A lysine stands out on this target. It lies in a loop beside a patch of exposed aromatic rings, and a binder can surround its positive charge with acids while resting greasy side chains on the rings. The target is a bacterial CSD domain-containing protein; cold-shock domains are well known for binding single-stranded nucleic acids. The binder is a nanobody. Nothing here has been measured: the structures and the binding outcomes alike are computed predictions, and whether any of these designs really binds is unknown.

Target sequence: MKGQVKWFNNEKGYGFIHCDNLSDIFVHYSVIKKDGYRSLNEGDIVSFRLIETSKGLQAKDVETLNLTTV

Starting nanobody: QVQLQESGGGLVQAGGSLRLSCAASGNIDSILETGWYRQAPGKERELVASIASNGFTEYADSVKGRFTISRDNAKNTVYLQMNSLKPEDTAVYYCAALTIEGVIPSGEENPEFDYWGQGTQVTVSS

Co-folded model of the target and the binder:
Amino acid sequence: MKGQVKWFNNEKGYGFIHCDNLSDIFVHYSVIKKDGYRSLNEGDIVSFRLIETSKGLQAKDVETLNLTTV
Amino acid sequence: QVQLQESGGGLVQAGGSLRLSCAASGNIDSILETGWYRQAPGKERELVASIASNGFTEYADSVKGRFTISRDNAKNTVYLQMNSLKPEDTAVYYCAALTIEGVIPSGEENPEFDYWGQGTQVTVSS
Repeated sequence: MKGQVKWFNNEKGYGFIHCDNLSDIFVHYSVIKKDGYRSLNEGDIVSFRLIETSKGLQAKDVETLNLTTV
Repeated sequence: QVQLQESGGGLVQAGGSLRLSCAASGNIDSILETGWYRQAPGKERELVASIASNGFTEYADSVKGRFTISRDNAKNTVYLQMNSLKPEDTAVYYCAALTIEGVIPSGEENPEFDYWGQGTQVTVSS
């Protein structure tokens, strides 16, 4: 799936991804597939695997896409 | 479900030191932050110190340089080392945790912590 980072606290290592027609999706730094740094910036476009839990939506296998990842 | 058990409180003279312990059990992999709050009689509960799962720490201005928060991952225990204690540090100290379950409903940065210990009394006499 694709979404846009709503906010990510790089100091604490967690945040949320926004997708149209879905609740905001929780992302932990440990699920980010980025070499070197496991950080995200507000507005980054990401691909991820959506996991539905009893308490809400979570992201796995998070990757920043295209022109912002090189 | 997370359970938090505080220990290490007590009576100490001004200028003394105490170390509080907060042992976590249950669904501990869900913990994003652990912190110490305190509440003096007739006052609102305030954050004293916190430590995030990645090791980032924050302190209240009133305790900077005197208190140190740390974590022992092998024991799933967070410590608050309190040095140079003052009478104004007298309060009930609560261990608290913010979990994935606690942040998901709001989606807001810095939500309220969702699991709390029973509290431990710290009394600093002059």

Residues are numbered sequentially along each chain as shown. The lysine is the target's K12. In the starting model the binder's E33 (CDR1) and E58 (CDR2) both form salt bridges with it, and the binder's A52, N54 and F56 (CDR2) lie against it. The aromatic side of the site includes the target's W7, Y14, F16 and F26. The binder's L32 (CDR1) covers Y14 and F26, while I100, V103 and I104 (CDR3) all reach F26. At one edge, the binder's E101 pairs with the target's K55. This design is the first template, and each candidate below is compared with the template standing at that point.

The first candidate carries E to M at position 108, in CDR3. It brings no clear predicted gain or loss, so the template stays. The template's E108 only grazes the target's W7, and M108 does the same. The binder's F56 loses its packing against the target's K12, with no visible cost. A side chain with so little contact probably has little to lose when its charge is removed.

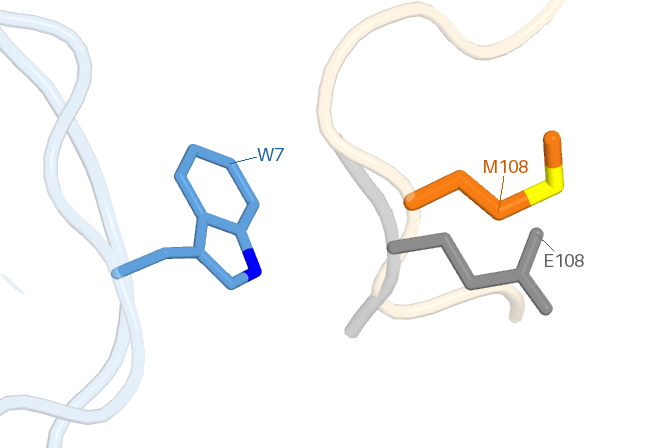
E to M at position 108, with the old side chain in gray, the new one in orange and the target's W7 in blue. These views use one predicted model apiece and draw its polar contacts as dashes; the text counts only contacts that most of the models share.

The next candidate makes the swap I to E at position 104, also in CDR3. This is a predicted gain, and the candidate becomes the template. I104 lies against the target's F26 and G56; E104 gives that up and merely skims W7 and F16. Its neighbors change too. The binder's V103 now packs against W7, and P105 reaches F16 and makes a backbone hydrogen bond to W7. In exchange, G107 loses its backbone hydrogen bond to W7, and E109 loses its contacts with W7 and N9. The new glutamate has little contact of its own, so the gain may come from the rearranged loop, though the contacts don't settle it.

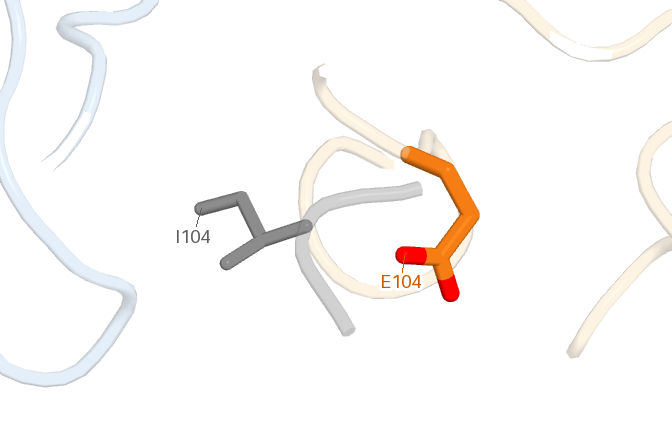
I to E at position 104, with the old binder laid onto the new pose; no target residue is close enough to be drawn.

Two CDR2 swaps come together in the following candidate: A to H at position 52 and S to F at position 53. The result is a large predicted loss, and the template stays. In the template, A52 rests on the target's K12 and S53 hydrogen-bonds to the target's H28. Neither new side chain is placed reliably enough to read its contacts. Phenylalanine's side chain cannot replace the serine's hydrogen bond, which may contribute, but the pair cannot be split into separate effects.

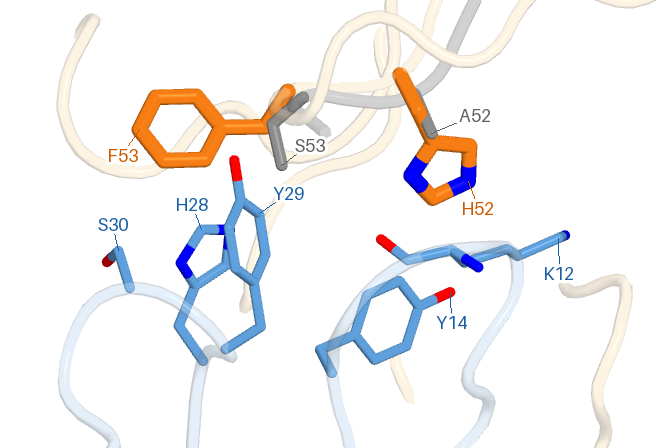
A to H at position 52 and S to F at position 53, with the target's K12, Y14, H28, Y29 and S30.

Position 53 is then changed alone, S to I. It is a predicted loss, and the template is kept. S53 again starts with its hydrogen bond to the target's H28, and the model offers no dependable position for I53. Isoleucine's side chain is purely hydrophobic and cannot make that bond, a likely part of the cost.

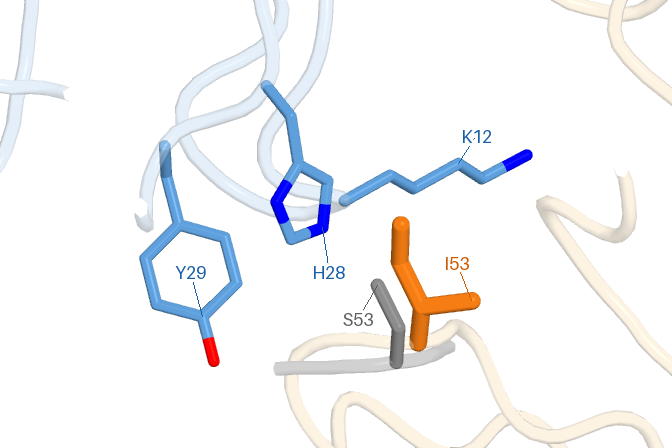
S to I at position 53, with the target's K12, H28 and Y29.

Another candidate combines E to F at position 33, in CDR1, with S to W at position 106, in CDR3. The prediction is a loss, so the template does not move. E33 has a salt bridge to the target's K12 and a hydrogen bond to the target's Y14, whereas S106 just brushes K6 and W7. Both replacements lack a trustworthy pose. Phenylalanine has no charge to offer K12, which plausibly hurts, but the bulky tryptophan may share the blame.

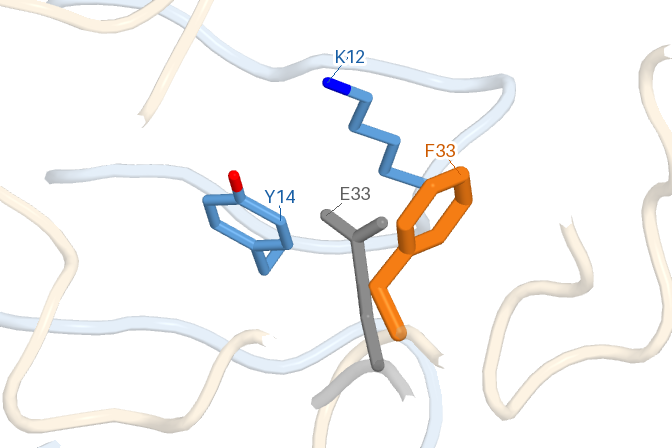
E to F at position 33, with the target's K12 and Y14.

Next, I to H at position 100 is paired with G to P at position 107, both in CDR3. This too is a predicted loss, and the template remains. I100 sits against the target's F26; G107 has only slight contact with W7. The new residues cannot be placed with confidence. Histidine is more polar than isoleucine and may suit the ring of F26 less well, while proline may disturb the loop's backbone. Nothing here separates the two.

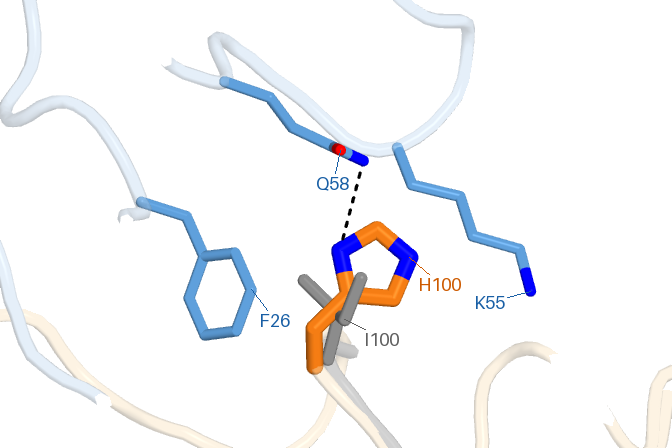
I to H at position 100, with the target's F26, K55 and Q58.

A single CDR1 swap follows, L to A at position 32. The outcome is a predicted loss, leaving the template unchanged. L32 covers two of the target's aromatic residues, Y14 and F26, and no reliable contacts can be read for A32. Alanine is much smaller, so it probably covers less of that greasy surface.

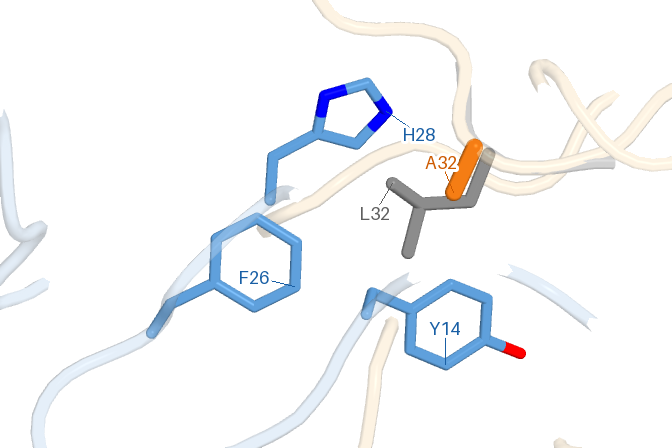
L to A at position 32, with the target's Y14, F26 and H28.

The CDR3 pair I to L at position 100 and V to S at position 103 makes the next candidate. It suffers a large predicted loss, and the template holds. I100 rests on the target's F26, and V103 on W7, Y14 and F16. The model is unsure where either replacement goes. Serine is smaller and more polar than valine, a poor exchange among aromatic rings, yet the share owed to each swap stays unknown.

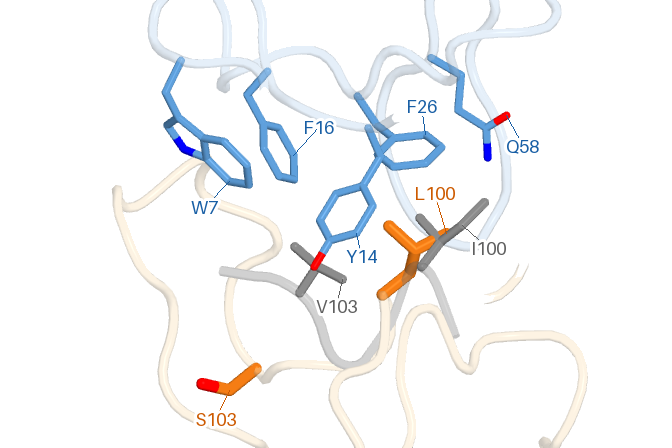
I to L at position 100 and V to S at position 103, with the target's W7, Y14, F16, F26 and Q58.

Position 53 returns in the next candidate, this time S to P. It is a predicted loss, and the template is retained. Here the new contacts can be read: P53 packs against the target's H28 and Y29 and gains a backbone hydrogen bond to Y29. What disappears is the serine's bond to H28 and, elsewhere in CDR2, the salt bridge from the binder's E58 to K12. Losing that charge pairing may outweigh the added packing.

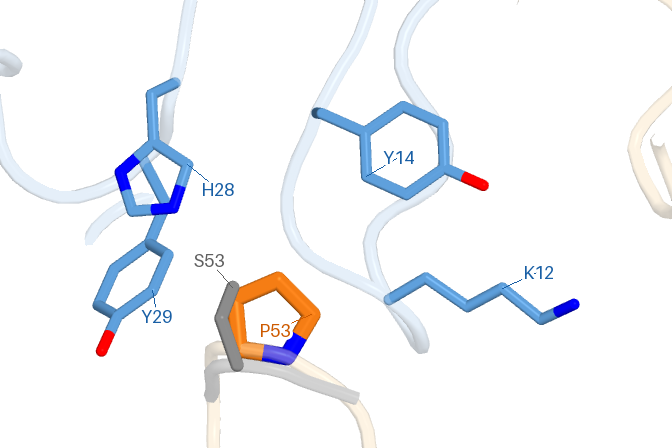
S to P at position 53, with the target's K12, Y14, H28 and Y29.

The following candidate joins S to F at position 30, in CDR1, to S to A at position 106, in CDR3. Prediction shows no real change, and the template stands. S30 lies against the target's K55, and so does F30. S106 and A106 alike just touch K6 and W7. Unchanged contacts fit an unchanged outcome, although small opposing effects could hide in the pair.

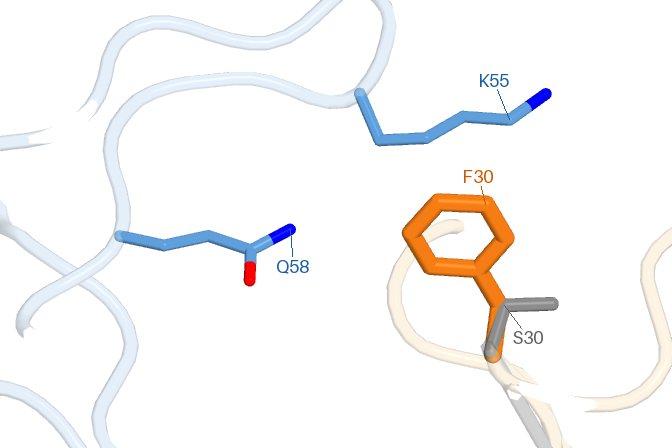
S to F at position 30, with the target's K55 and Q58.

A to Q at position 52 in CDR2 and G to M at position 107 in CDR3 are tried together. They give a predicted loss, and the template carries on. A52 sits on the target's K12, and G107 has its faint contact with W7. Neither Q52 nor M107 settles into a believable pose. Both new side chains are larger, so crowding is possible at either site, but the contacts cannot show which one matters.

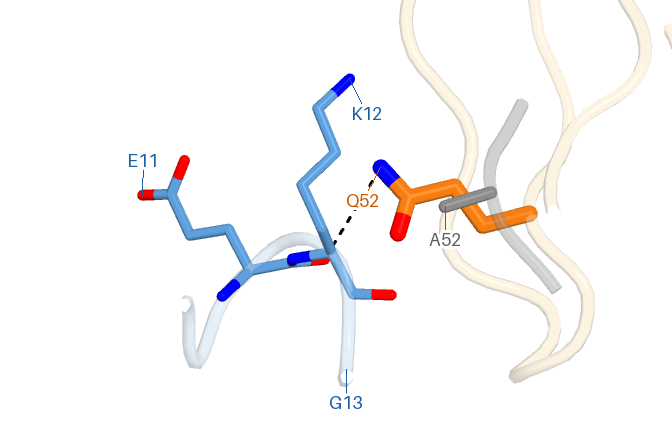
A to Q at position 52, with the target's E11, K12 and G13.

Two neighboring CDR2 swaps form the next candidate, S to H at position 53 and N to R at position 54. Together they bring a predicted gain, and this candidate is the new template. S53's hydrogen bond to the target's H28 gives way to H53 packing against H28 and Y29 and hydrogen-bonding to Y29. N54 bonds to the backbone of E11 and rests on K12 and Y29. R54 bonds to the backbones of N10 and R38 and to Y37, and packs against E11, K12, Y29 and Y37. Elsewhere, the binder's V103 regains F26 but loses W7, S30 leaves K55, and F56 leaves K12. The longer, polar arginine probably helps by reaching more partners, but the histidine may matter as much.

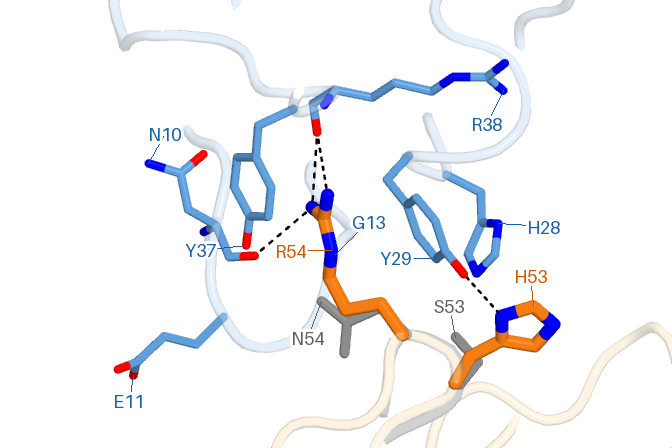
S to H at position 53 and N to R at position 54, with the target's N10, E11, G13, H28, Y29, Y37 and R38.

Position 104 is revisited with E to T. The candidate is predicted to be on a par with the template, which stays. E104 and T104 both make only marginal contact with the target's W7 and F16. The binder's R54 loses its hydrogen bond to Y37 without a clear penalty. With so little contact at position 104, the glutamate's charge seems unimportant there.

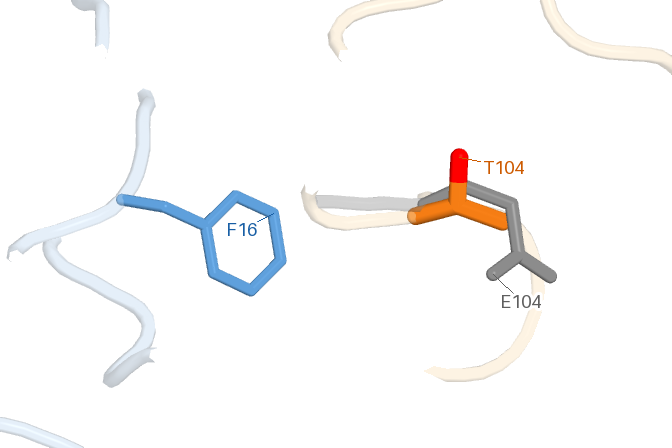
E to T at position 104, with the target's F16.

Then comes G to D at position 107. No distinct gain or loss is predicted, and the template is unchanged. D107 keeps the glycine's light touch on the target's W7. Around it, the binder's F56 returns to K12 and E108 packs against W7, but E108 also nears the like-charged E42 of the target. R54 stops packing on K12, and P105 loses a backbone hydrogen bond to K6. These gains and losses may roughly cancel.

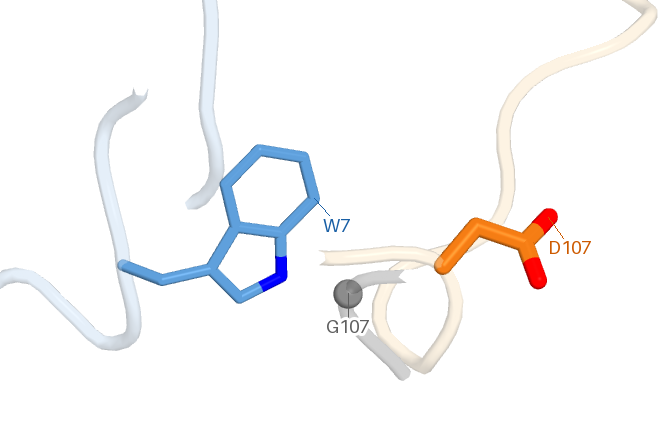
G to D at position 107, with the target's W7.

Two small hydrophobic exchanges are combined in the next candidate, L to V at position 32 and I to L at position 100. The outcome is a large predicted loss, and the template stays. V32 still lies against the target's Y14 but no longer reaches F26; L100 keeps its packing on F26. Valine's smaller size may explain the missing contact, but one lost contact does not account for so large a drop.

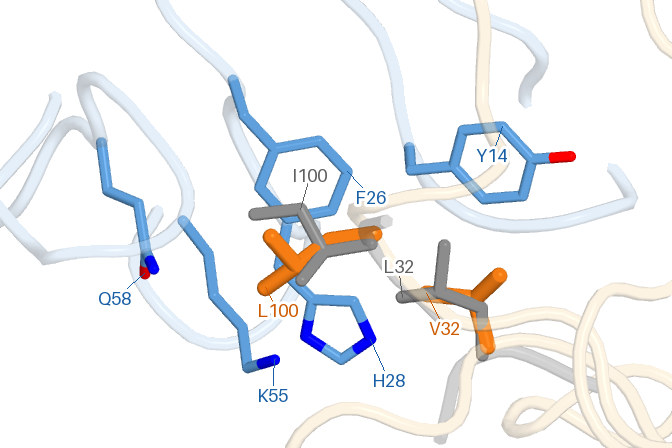
L to V at position 32 and I to L at position 100, with the target's Y14, F26, H28, K55 and Q58.

S to D at position 30 and G to V at position 107 are paired in the next candidate. This is a predicted gain, and the pair enters the template. S30 scarcely meets the target's K55, whereas D30 packs against it and forms a salt bridge. V107 stays as lightly placed against W7 as the glycine. The binder's E33 adds packing on Y14, F56 on K12 and E108 on W7, while E101 loses its salt bridge with K55 and P105 its backbone bond to K6. Opposite charges at D30 and K55 offer a likely reason, though valine's part is not isolated.

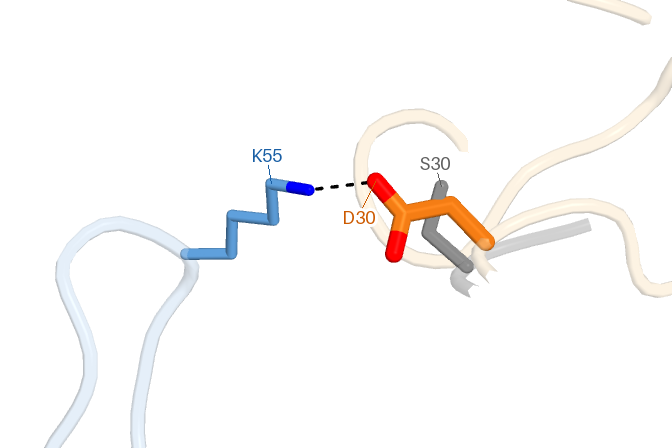
S to D at position 30, with the target's K55.

That candidate is the best of the series, with a large predicted gain over the starting design. Its modelled interface deserves moderate confidence.

Best design: QVQLQESGGGLVQAGGSLRLSCAASGNIDDILETGWYRQAPGKERELVASIAHRGFTEYADSVKGRFTISRDNAKNTVYLQMNSLKPEDTAVYYCAALTIEGVEPSVEENPEFDYWGQGTQVTVSS

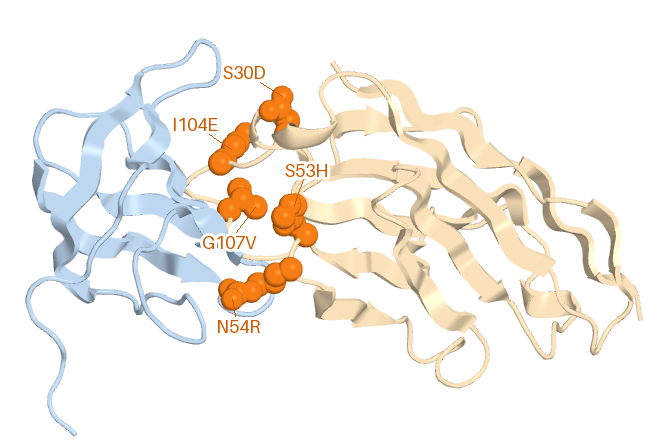
The whole complex, with the target in pale blue, the binder in pale orange and the side chains that differ from the start shown as orange spheres.

The predictions favor a binder that meets this target's charge and its aromatic rings with different side chains. Around the target's K12, acids at binder positions 33 and 58 supply the salt bridges; replacing E33 with phenylalanine appears only in a losing pair, and E58 is never changed. Small A52 looks worth keeping, since histidine and glutamine there both belong to losing pairs. At position 53, a side chain able to hydrogen-bond seems preferable: isoleucine and proline lose alone, while histidine gains beside R54. That arginine offers broad polar contact, but its own contribution is untested.

Over the target's Y14, F16 and F26, the binder wants hydrophobic side chains at 32, 100 and 103. Leucine at 32 has the firmest support, because alanine loses alone. I100 and V103 are best left in place, with the caution that their replacements were tried only in pairs. Near the target's K55, an acid at position 30 is promising, while phenylalanine in its paired trial changes little.

The outer part of CDR3 is more forgiving. Position 104 does better with glutamate than isoleucine and accepts threonine, and position 108 accepts methionine. At 107, aspartate is neutral and valine sits in a gaining pair, but proline and methionine both occur in losing ones. The changes to avoid first are trimming L32, putting a purely hydrophobic side chain at 53, and giving up the acids that face K12.